Researcher: The target is the 50S ribosomal protein L11 methyltransferase from Xanthomonadaceae.

Target sequence: ERLGGGDVLDFGCGSGILALAALKLGAVYAVGVDNDPQALLASRENALRNRVAERLEVYLPAEAPVRRYPVVVANILASTLVALAERLAGYVAPGGRLALSGILRGEEEEVLRCYAVWLDVLGCEEEDGWIRIDGVRRC

Starting minibinder: SEEEEVAKAFAKIFKNEKDTPETIKTLAENLKEVMKLPHKLKKYLAKELGFDPDDKEVFKELSFRAQNMLVIILEELSEDQ

Predicted starting complex, target first:
């Protein structure tokens, strides 16, 4: 399915690298969410340096728009992924993709059980002791 | 070096996308490859700074530093275009 406006949400965006990469890889717009104001400032500055500032919006979690995205990525700790699972899954449009990282080896089964409520899991891969999980949002 | 390996991996992802259409599947798959890169840089930085790379207490700081390195690499790749 083709991309549209507000194509990617980067939850826990930090310096914004995933949102910026998404824009360079074909997303029309990106939204970053982080509860650290320093992260929001860094993301904006980095978007400017990469000449995509007009295509990125960043928000504190309480201020983030209520909407769904075709692609959602989150690189945050597993405990946070589990705690916010309903919210994160709620950002994913039906048929959309969710990719999760920040999961240590041994934590992946809890995250998988939690997200299986909303996702058809496509993969659970490990590299250097860290786990990535991705899936498709069921309708 | 670890940084050079990451730069090559990122360049490969970025170069391949120039020839592909903007689809949900393609974007998601490319972002999964990008998501691998911070782990290598975090391991390198943790060793350099004397931290355990799997320590949750330093996760955000190492993530922030690794992301900044990746942003610099991304900017340099874009300038070569």
């Amino acid at each position: 399915e083709r991309l549209g406006g507000g194509d990617v949400l980067d939850f826990g965006c930090g310096s914004g690298i995933l949102a910026l990469a998404a824009l360079k890889l074909g997303a029309v717009y990106a939204v970053g969410v982080d509860n650290d104001p320093q992260a929001l400032l860094a993301s904006r500055e980095n978007a400017l340096r990469n000449r995509v500032a007009e295509r990125l919006e960043v928000y504190l979690p309480a201020e983030a728009p209520v909407r769904r995205y075709p692609v959602v990525v989150a690189n945050i700790l597993a405990s946070t992924l589990v705690a916010l699972a309903e919210r994160l899954a709620g950002y994913v449009a039906p048929g959309g993709r969710l990719a999760l990282s920040g999961i240590l080896r041994g934590e992946e089964e809890e995250v998988l059980r939690c997200y299986a409520v909303w996702l058809d899991v496509l993969g659970c891969e490990e590299e250097d002791g860290w786990i990535r999980i991705d899936g498709v949002r069921r309708c | 070096s670890e940084e050079e390996e990451v730069a090559k991996a990122f360049a490969k992802i970025f170069k391949n996308e120039k020839d592909t259409p903007e689809t949900i599947k393609t974007l998601a798959e490319n972002l999964k490859e990008v998501m691998k890169l911070p782990h290598k840089l975090k391991k390198y930085l943790a060793k350099e700074l004397g931290f355990d790379p799997d320590d949750k207490e330093v996760f955000k700081e190492l993530s922030f530093r690794a992301q900044n390195m990746l942003v610099i690499i991304l900017e340099e790749l874009s300038e070569d275009q």

Modeller: Every structure and every effect on binding here is computed, and none is measured.

Researcher: Sort the variant E22K, K25I, E75A into one of three bins: stronger binder, weaker binder, or no change.

Modeller: Predicted much weaker, with no reliable placement on the target. In the starting design, binder E22 makes a backbone hydrogen bond with target L3, binder K25 lies against target R97, and binder E75 forms a salt bridge with target R49. Alanine cannot keep that bridge, but no single replacement can be blamed.

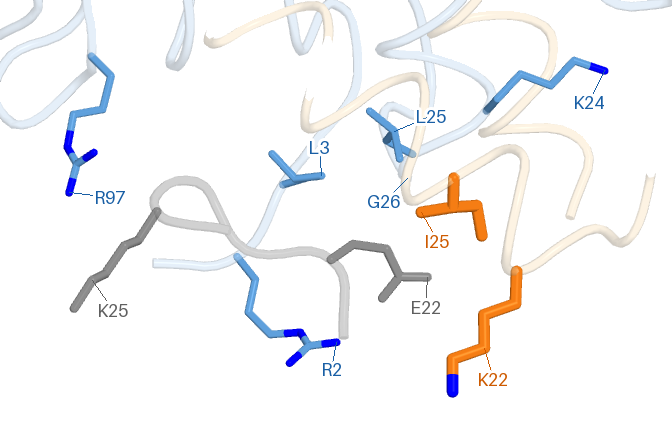
E22K and K25I, overlaid on the earlier pose near target L3, G26 and R97, with old side chains gray, new ones orange and target residues blue. Dashes in these pictures mark polar contacts in a single prediction; only those that persist from model to model count as bonds in the text.

Researcher: Could N30Y, V34F and H39V give the binder a tighter hold?

Modeller: No, the predicted hold is far looser, and the pose is uncertain. These second-helix positions originally meet target L25, the L18/A21 patch, and W130, respectively. Phenylalanine may be too bulky where valine fits.

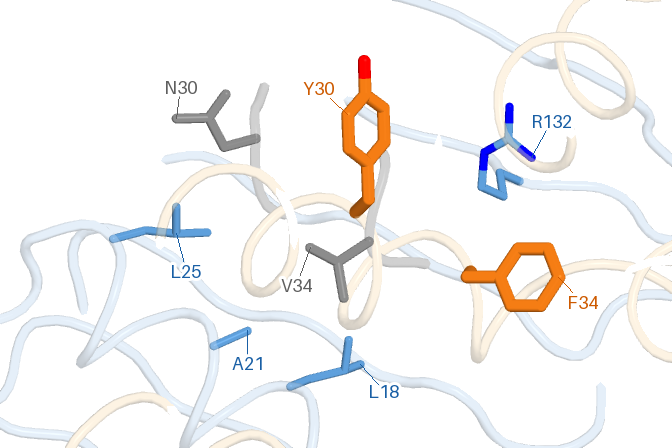
V34F and N30Y, overlaid on the earlier pose near target L18, A21 and L25.

Researcher: Classify the effect of M35Q, V71N and E75N on binding as increased, decreased or unchanged.

Modeller: Sharply decreased in the prediction, with no dependable pose. Binder M35 nestles among target L18, V73, A99, L100 and S101, while binder V71 covers target I17 and L20. Polar amides probably suit these greasy surfaces poorly. Position 75 also gives up its charge.

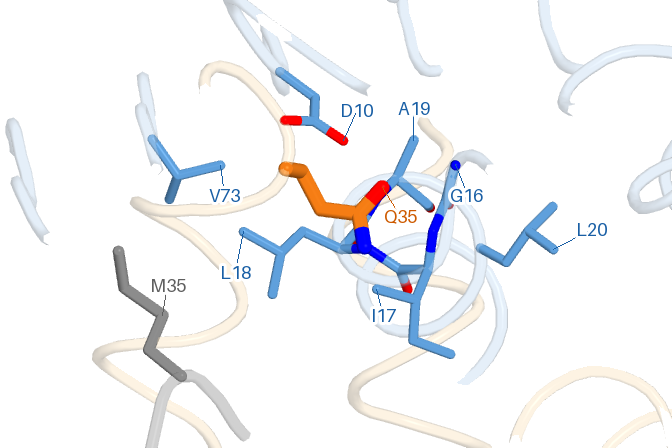
M35Q, overlaid on the earlier pose near target L18 and V73.

Researcher: Tell me plainly whether P53L, F59L and Q67L help or harm binding.

Modeller: They are predicted to harm it badly, leaving the placement unresolved. Binder P53 only grazes target W130, but binder F59 fills a site lined by target I76, L77, G102 and W130. Leucine may underfill it. At binder position 67, leucine also cannot reproduce glutamine's hydrogen bond to the backbone of target S15.

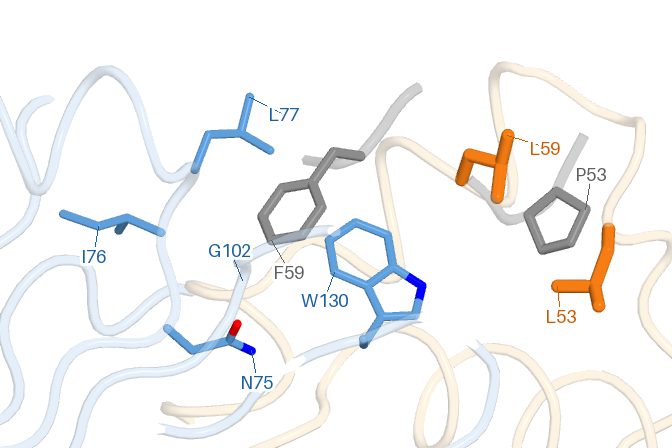
F59L and P53L, overlaid on the earlier pose near target L77, G102 and W130.

Researcher: Which bin takes E17W, L27I and L74V: stronger, weaker or no change?

Modeller: Much weaker, as modelled, without a trustworthy pose. Binder E17 and L27 both touch target L25, and binder L74 rests on target I17, L20 and K24. Isoleucine and valine remain hydrophobic, but branching near the backbone may spoil the fit or the helices. The large tryptophan could also contribute.

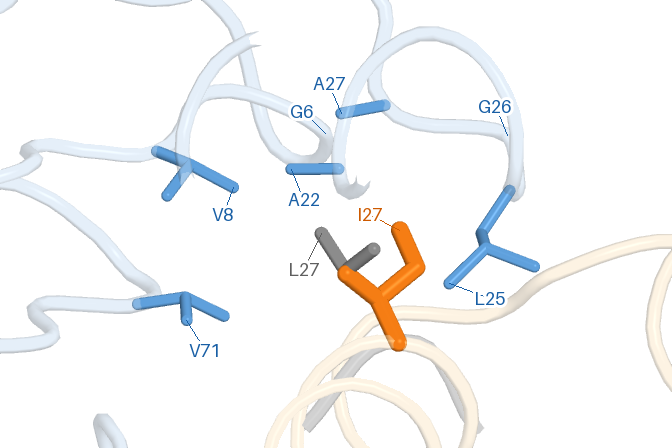
L27I beside target A22, L25 and A27.

Researcher: Could D54K, Q67E and S78T tighten the hold?

Modeller: Yes, a tighter hold is predicted, and this variant becomes the incumbent. In the binder's loop, K54 loses aspartate's hydrogen bond to target W130 but lies along that ring and target L104. Binder E67 keeps the bond to the target S15 backbone, and T78 trades a hydrogen bond for packing against target K24. Elsewhere, binder K32 gains a salt bridge to target E125 and a backbone hydrogen bond with target R132. The credit belongs to the set.

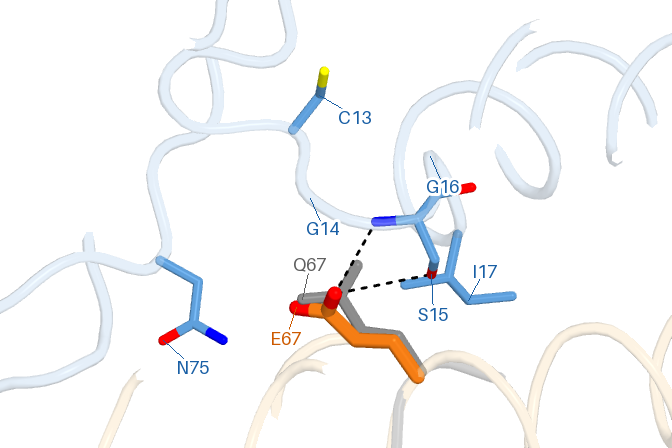
Q67E beside target G14, S15 and I17.

Researcher: With I24R, K40R and K42M added, is binding increased, decreased or unchanged?

Modeller: Increased, by prediction, so this is the new incumbent and all these replacements carry forward. Binder M42 settles against target W130, which lysine scarcely reached, and methionine is a good partner for an aromatic ring. Binder H39 also gains a hydrogen bond to target N75. These gains may outweigh the losses: neither new arginine has a lasting contact, whereas binder I24 touched target E1, P70 and V71, and binder K40 paired with target E127.

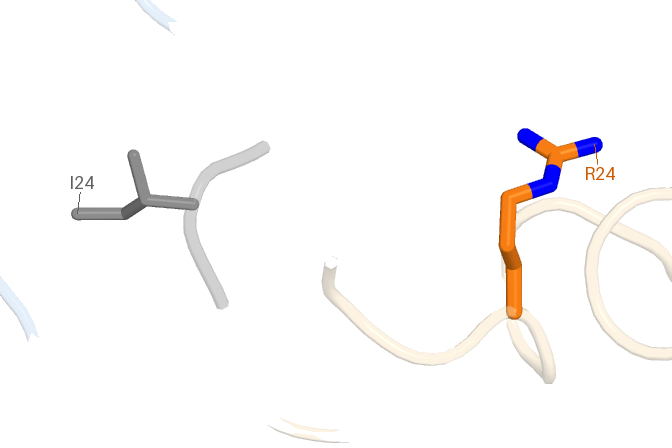
I24R, with the old binder overlaid on the new pose and no target residue near enough to draw.

Researcher: Do I13P, K32R and K54R help or harm?

Modeller: They do great harm to predicted binding. Binder position 13 loses its contact with target L25, and proline may disrupt the first helix. Binder R32 keeps the salt bridge to target D134, but loses the one to E125 and sits near the like-charged target R132. Binder R54 stays on target L104, still close to positive R105.

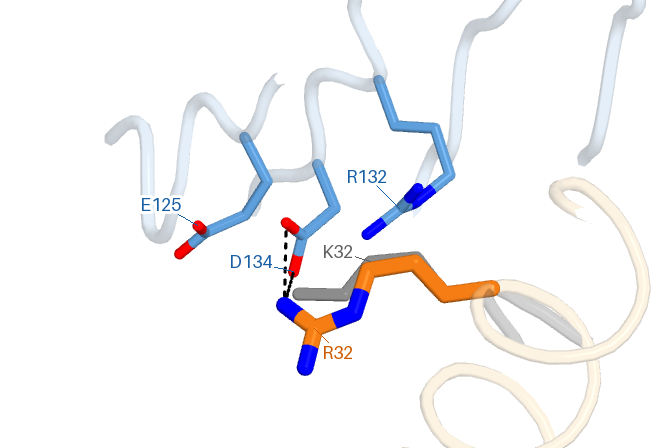
K32R beside target E125, R132 and D134.

Researcher: Sort M42F, K60N and T78Y: stronger, weaker or no change?

Modeller: Predicted weaker. Binder F42 still meets target W130, but N60 loses lysine's salt bridge to target D36. In the incumbent, binder T78 hydrogen-bonds with target K24 and, through backbone, with R51, while tyrosine only leans on K24. The lost polar contacts plausibly account for the decline.

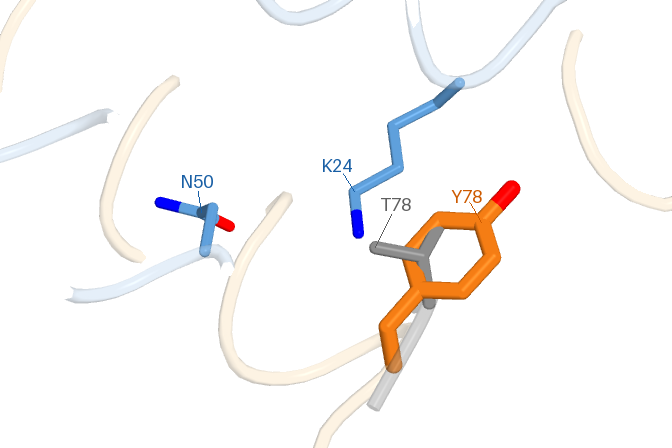
T78Y beside target K24 and N50.

Researcher: Could F10L, L31Q and L74I give a tighter hold?

Modeller: No, the modelled hold is far looser, with no convincing pose. Binder F10 covers target I17 and A21, and binder L31 sits against target A21, A22 and V73. Shrinking the first and making the second polar probably weakens this hydrophobic core. Binder position 74 again receives a side chain branched near the backbone, though its share is unknown.

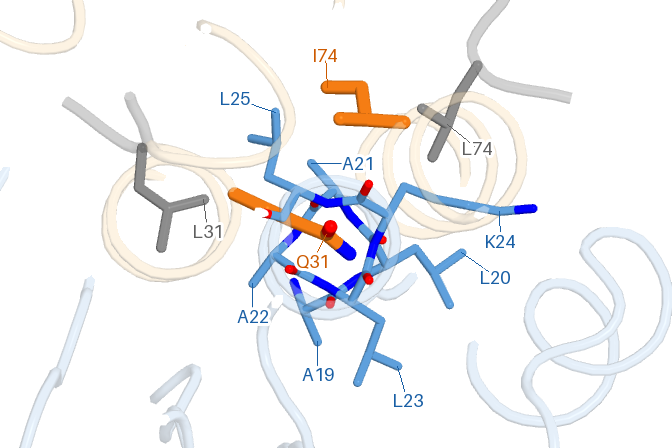
L31Q and L74I, overlaid on the earlier pose near target L20, A21, A22 and K24.

Researcher: Classify A28S, I72T and E75N: increased, decreased or unchanged?

Modeller: Essentially unchanged in the prediction, so the incumbent stays. Binder S28 adds a hydrogen bond to target R97, and position 72 still only brushes target R49. Binder N75 exchanges the R49 salt bridge for a backbone hydrogen bond with target N50. That bridge looks dispensable, which shifts suspicion in the earlier E75N variant toward M35Q and V71N.

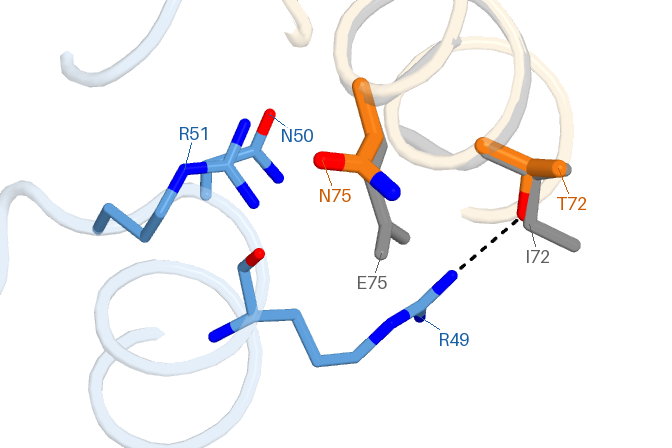
E75N and I72T beside target R49, N50 and R51.

Researcher: Plainly, do E29A, K56N and E67A help or harm?

Modeller: They harm predicted binding severely, and no clear pose emerges. Binder E29 hardly reaches the target. Binder K56, however, lays its chain along target L77 and L104 and pairs with E107, which short, neutral asparagine is unlikely to match. Alanine at binder position 67, like leucine earlier, has no side-chain group to bond with target S15.

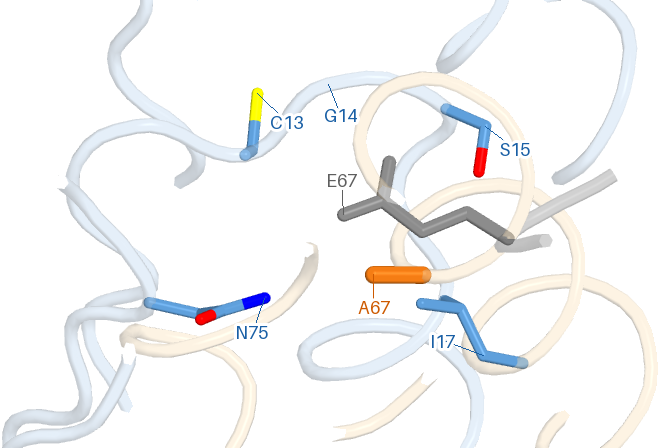
E67A, overlaid on the earlier pose near target G14, S15 and I17.

Researcher: Where do E17K, P53A and E75F fall: stronger, weaker or no change?

Modeller: Predicted much weaker. Binder positions 17 and 53 lose their contacts with target L25 and W130. Binder F75 leaves target R49 and turns up against R97, on another part of the surface. That suggests the binder has shifted, though the contacts don't reveal why.

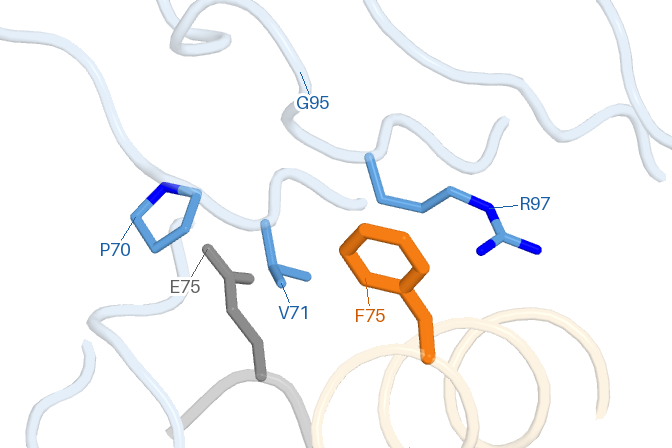
E75F near target P70, V71 and R97, with the old binder overlaid on the new pose.

Researcher: Could A28D, F64Y and E75D strengthen the hold?

Modeller: No, the predicted hold stays similar, and the incumbent remains. Binder D28 forms a salt bridge with target R97, and binder D75 switches from target R49 to R51. Meanwhile, binder Y64 largely loses phenylalanine's packing on target G14, S15 and A42, and binder K32 loses its bridge to target E125. Gains and losses may cancel.

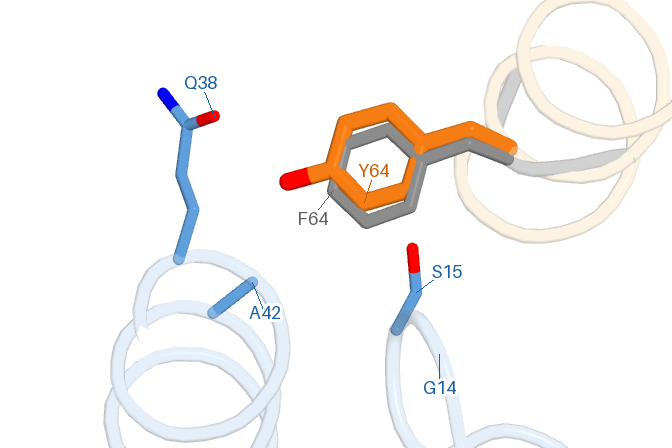
F64Y beside target G14, S15 and A42.

Researcher: Is binding increased, decreased or unchanged with M35Y, N68D and L70H?

Modeller: Greatly decreased, as computed, with the placement in doubt. Rigid tyrosine may not fit where flexible binder M35 sits among target L18, V73 and A99. Histidine at binder position 70 puts a polar ring where leucine covered target I17. Binder N68 makes only glancing contact, so its replacement is harder to interpret.

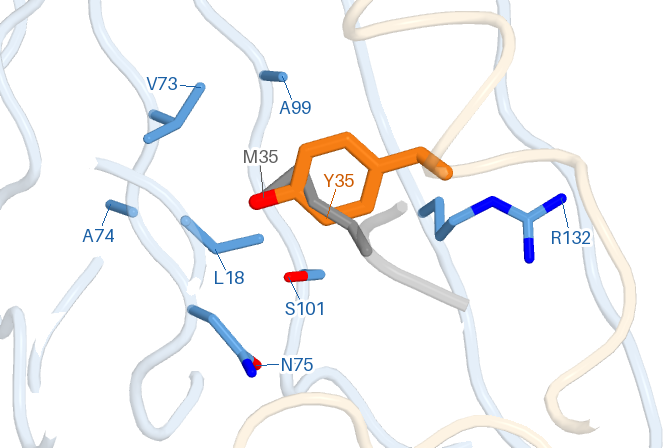
M35Y beside target L18, V73, A99 and S101.

Researcher: Do E17H, K54W and Q81V help or harm?

Modeller: Neither, really, according to the prediction. Binder H17 adds a hydrogen bond to the backbone of target L25. Binder W54 lies on target L104 and W130 and bonds to the D128 backbone, while binder V81 gives up faint contacts with target K24 and R51. The added bonds bring no net gain, so the incumbent stands.

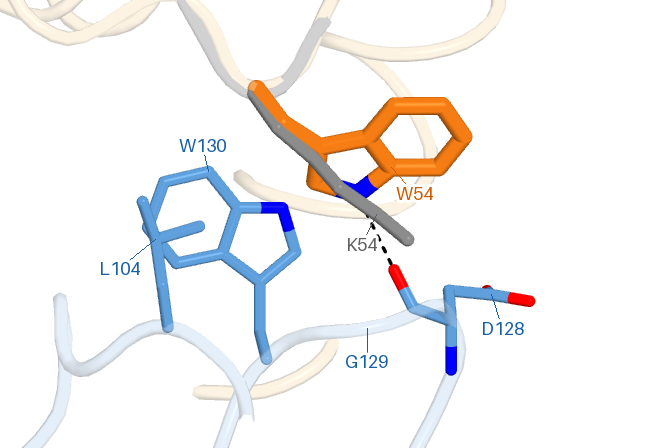
K54W beside target L104, D128 and W130.

Researcher: Which design is best overall?

Modeller: The one combining D54K, Q67E and S78T with I24R, K40R and K42M. It is predicted to bind better than the start, with a confidently modelled interface.

Final sequence: SEEEEVAKAFAKIFKNEKDTPETRKTLAENLKEVMKLPHRLMKYLAKELGFDPKDKEVFKELSFRAENMLVIILEELTEDQ

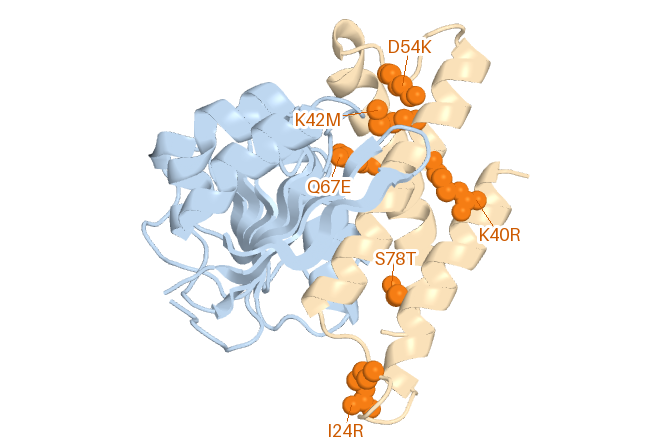
The whole final complex, with the target pale blue, the binder pale orange and side chains that differ from the start as orange spheres.

Researcher: What does this target want from a binder?

Modeller: The predictions favor well-fitted hydrophobic side chains, though replacements always come in groups, so each position's role is inferred. Binder F10, L31, V34, M35, L70, V71 and L74 cover the patch around target I17, L18, L20, A21 and V73. Binder F59 and M42 flank target W130.

Around that core, they favor glutamate or glutamine at binder position 67 for the target S15 backbone, and a small hydroxyl side chain at 78 for target K24. Lysines at binder positions 32, 56 and 60 pair with target E125/D134, E107 and D36, respectively. There is more freedom at binder position 28 for small residues, at 54 for lysine or tryptophan, and at 75 for acidic or amide side chains.

The predictions argue against making the core polar, changing the size or branching of its side chains, putting proline in the first helix, or removing the lysine salt bridges.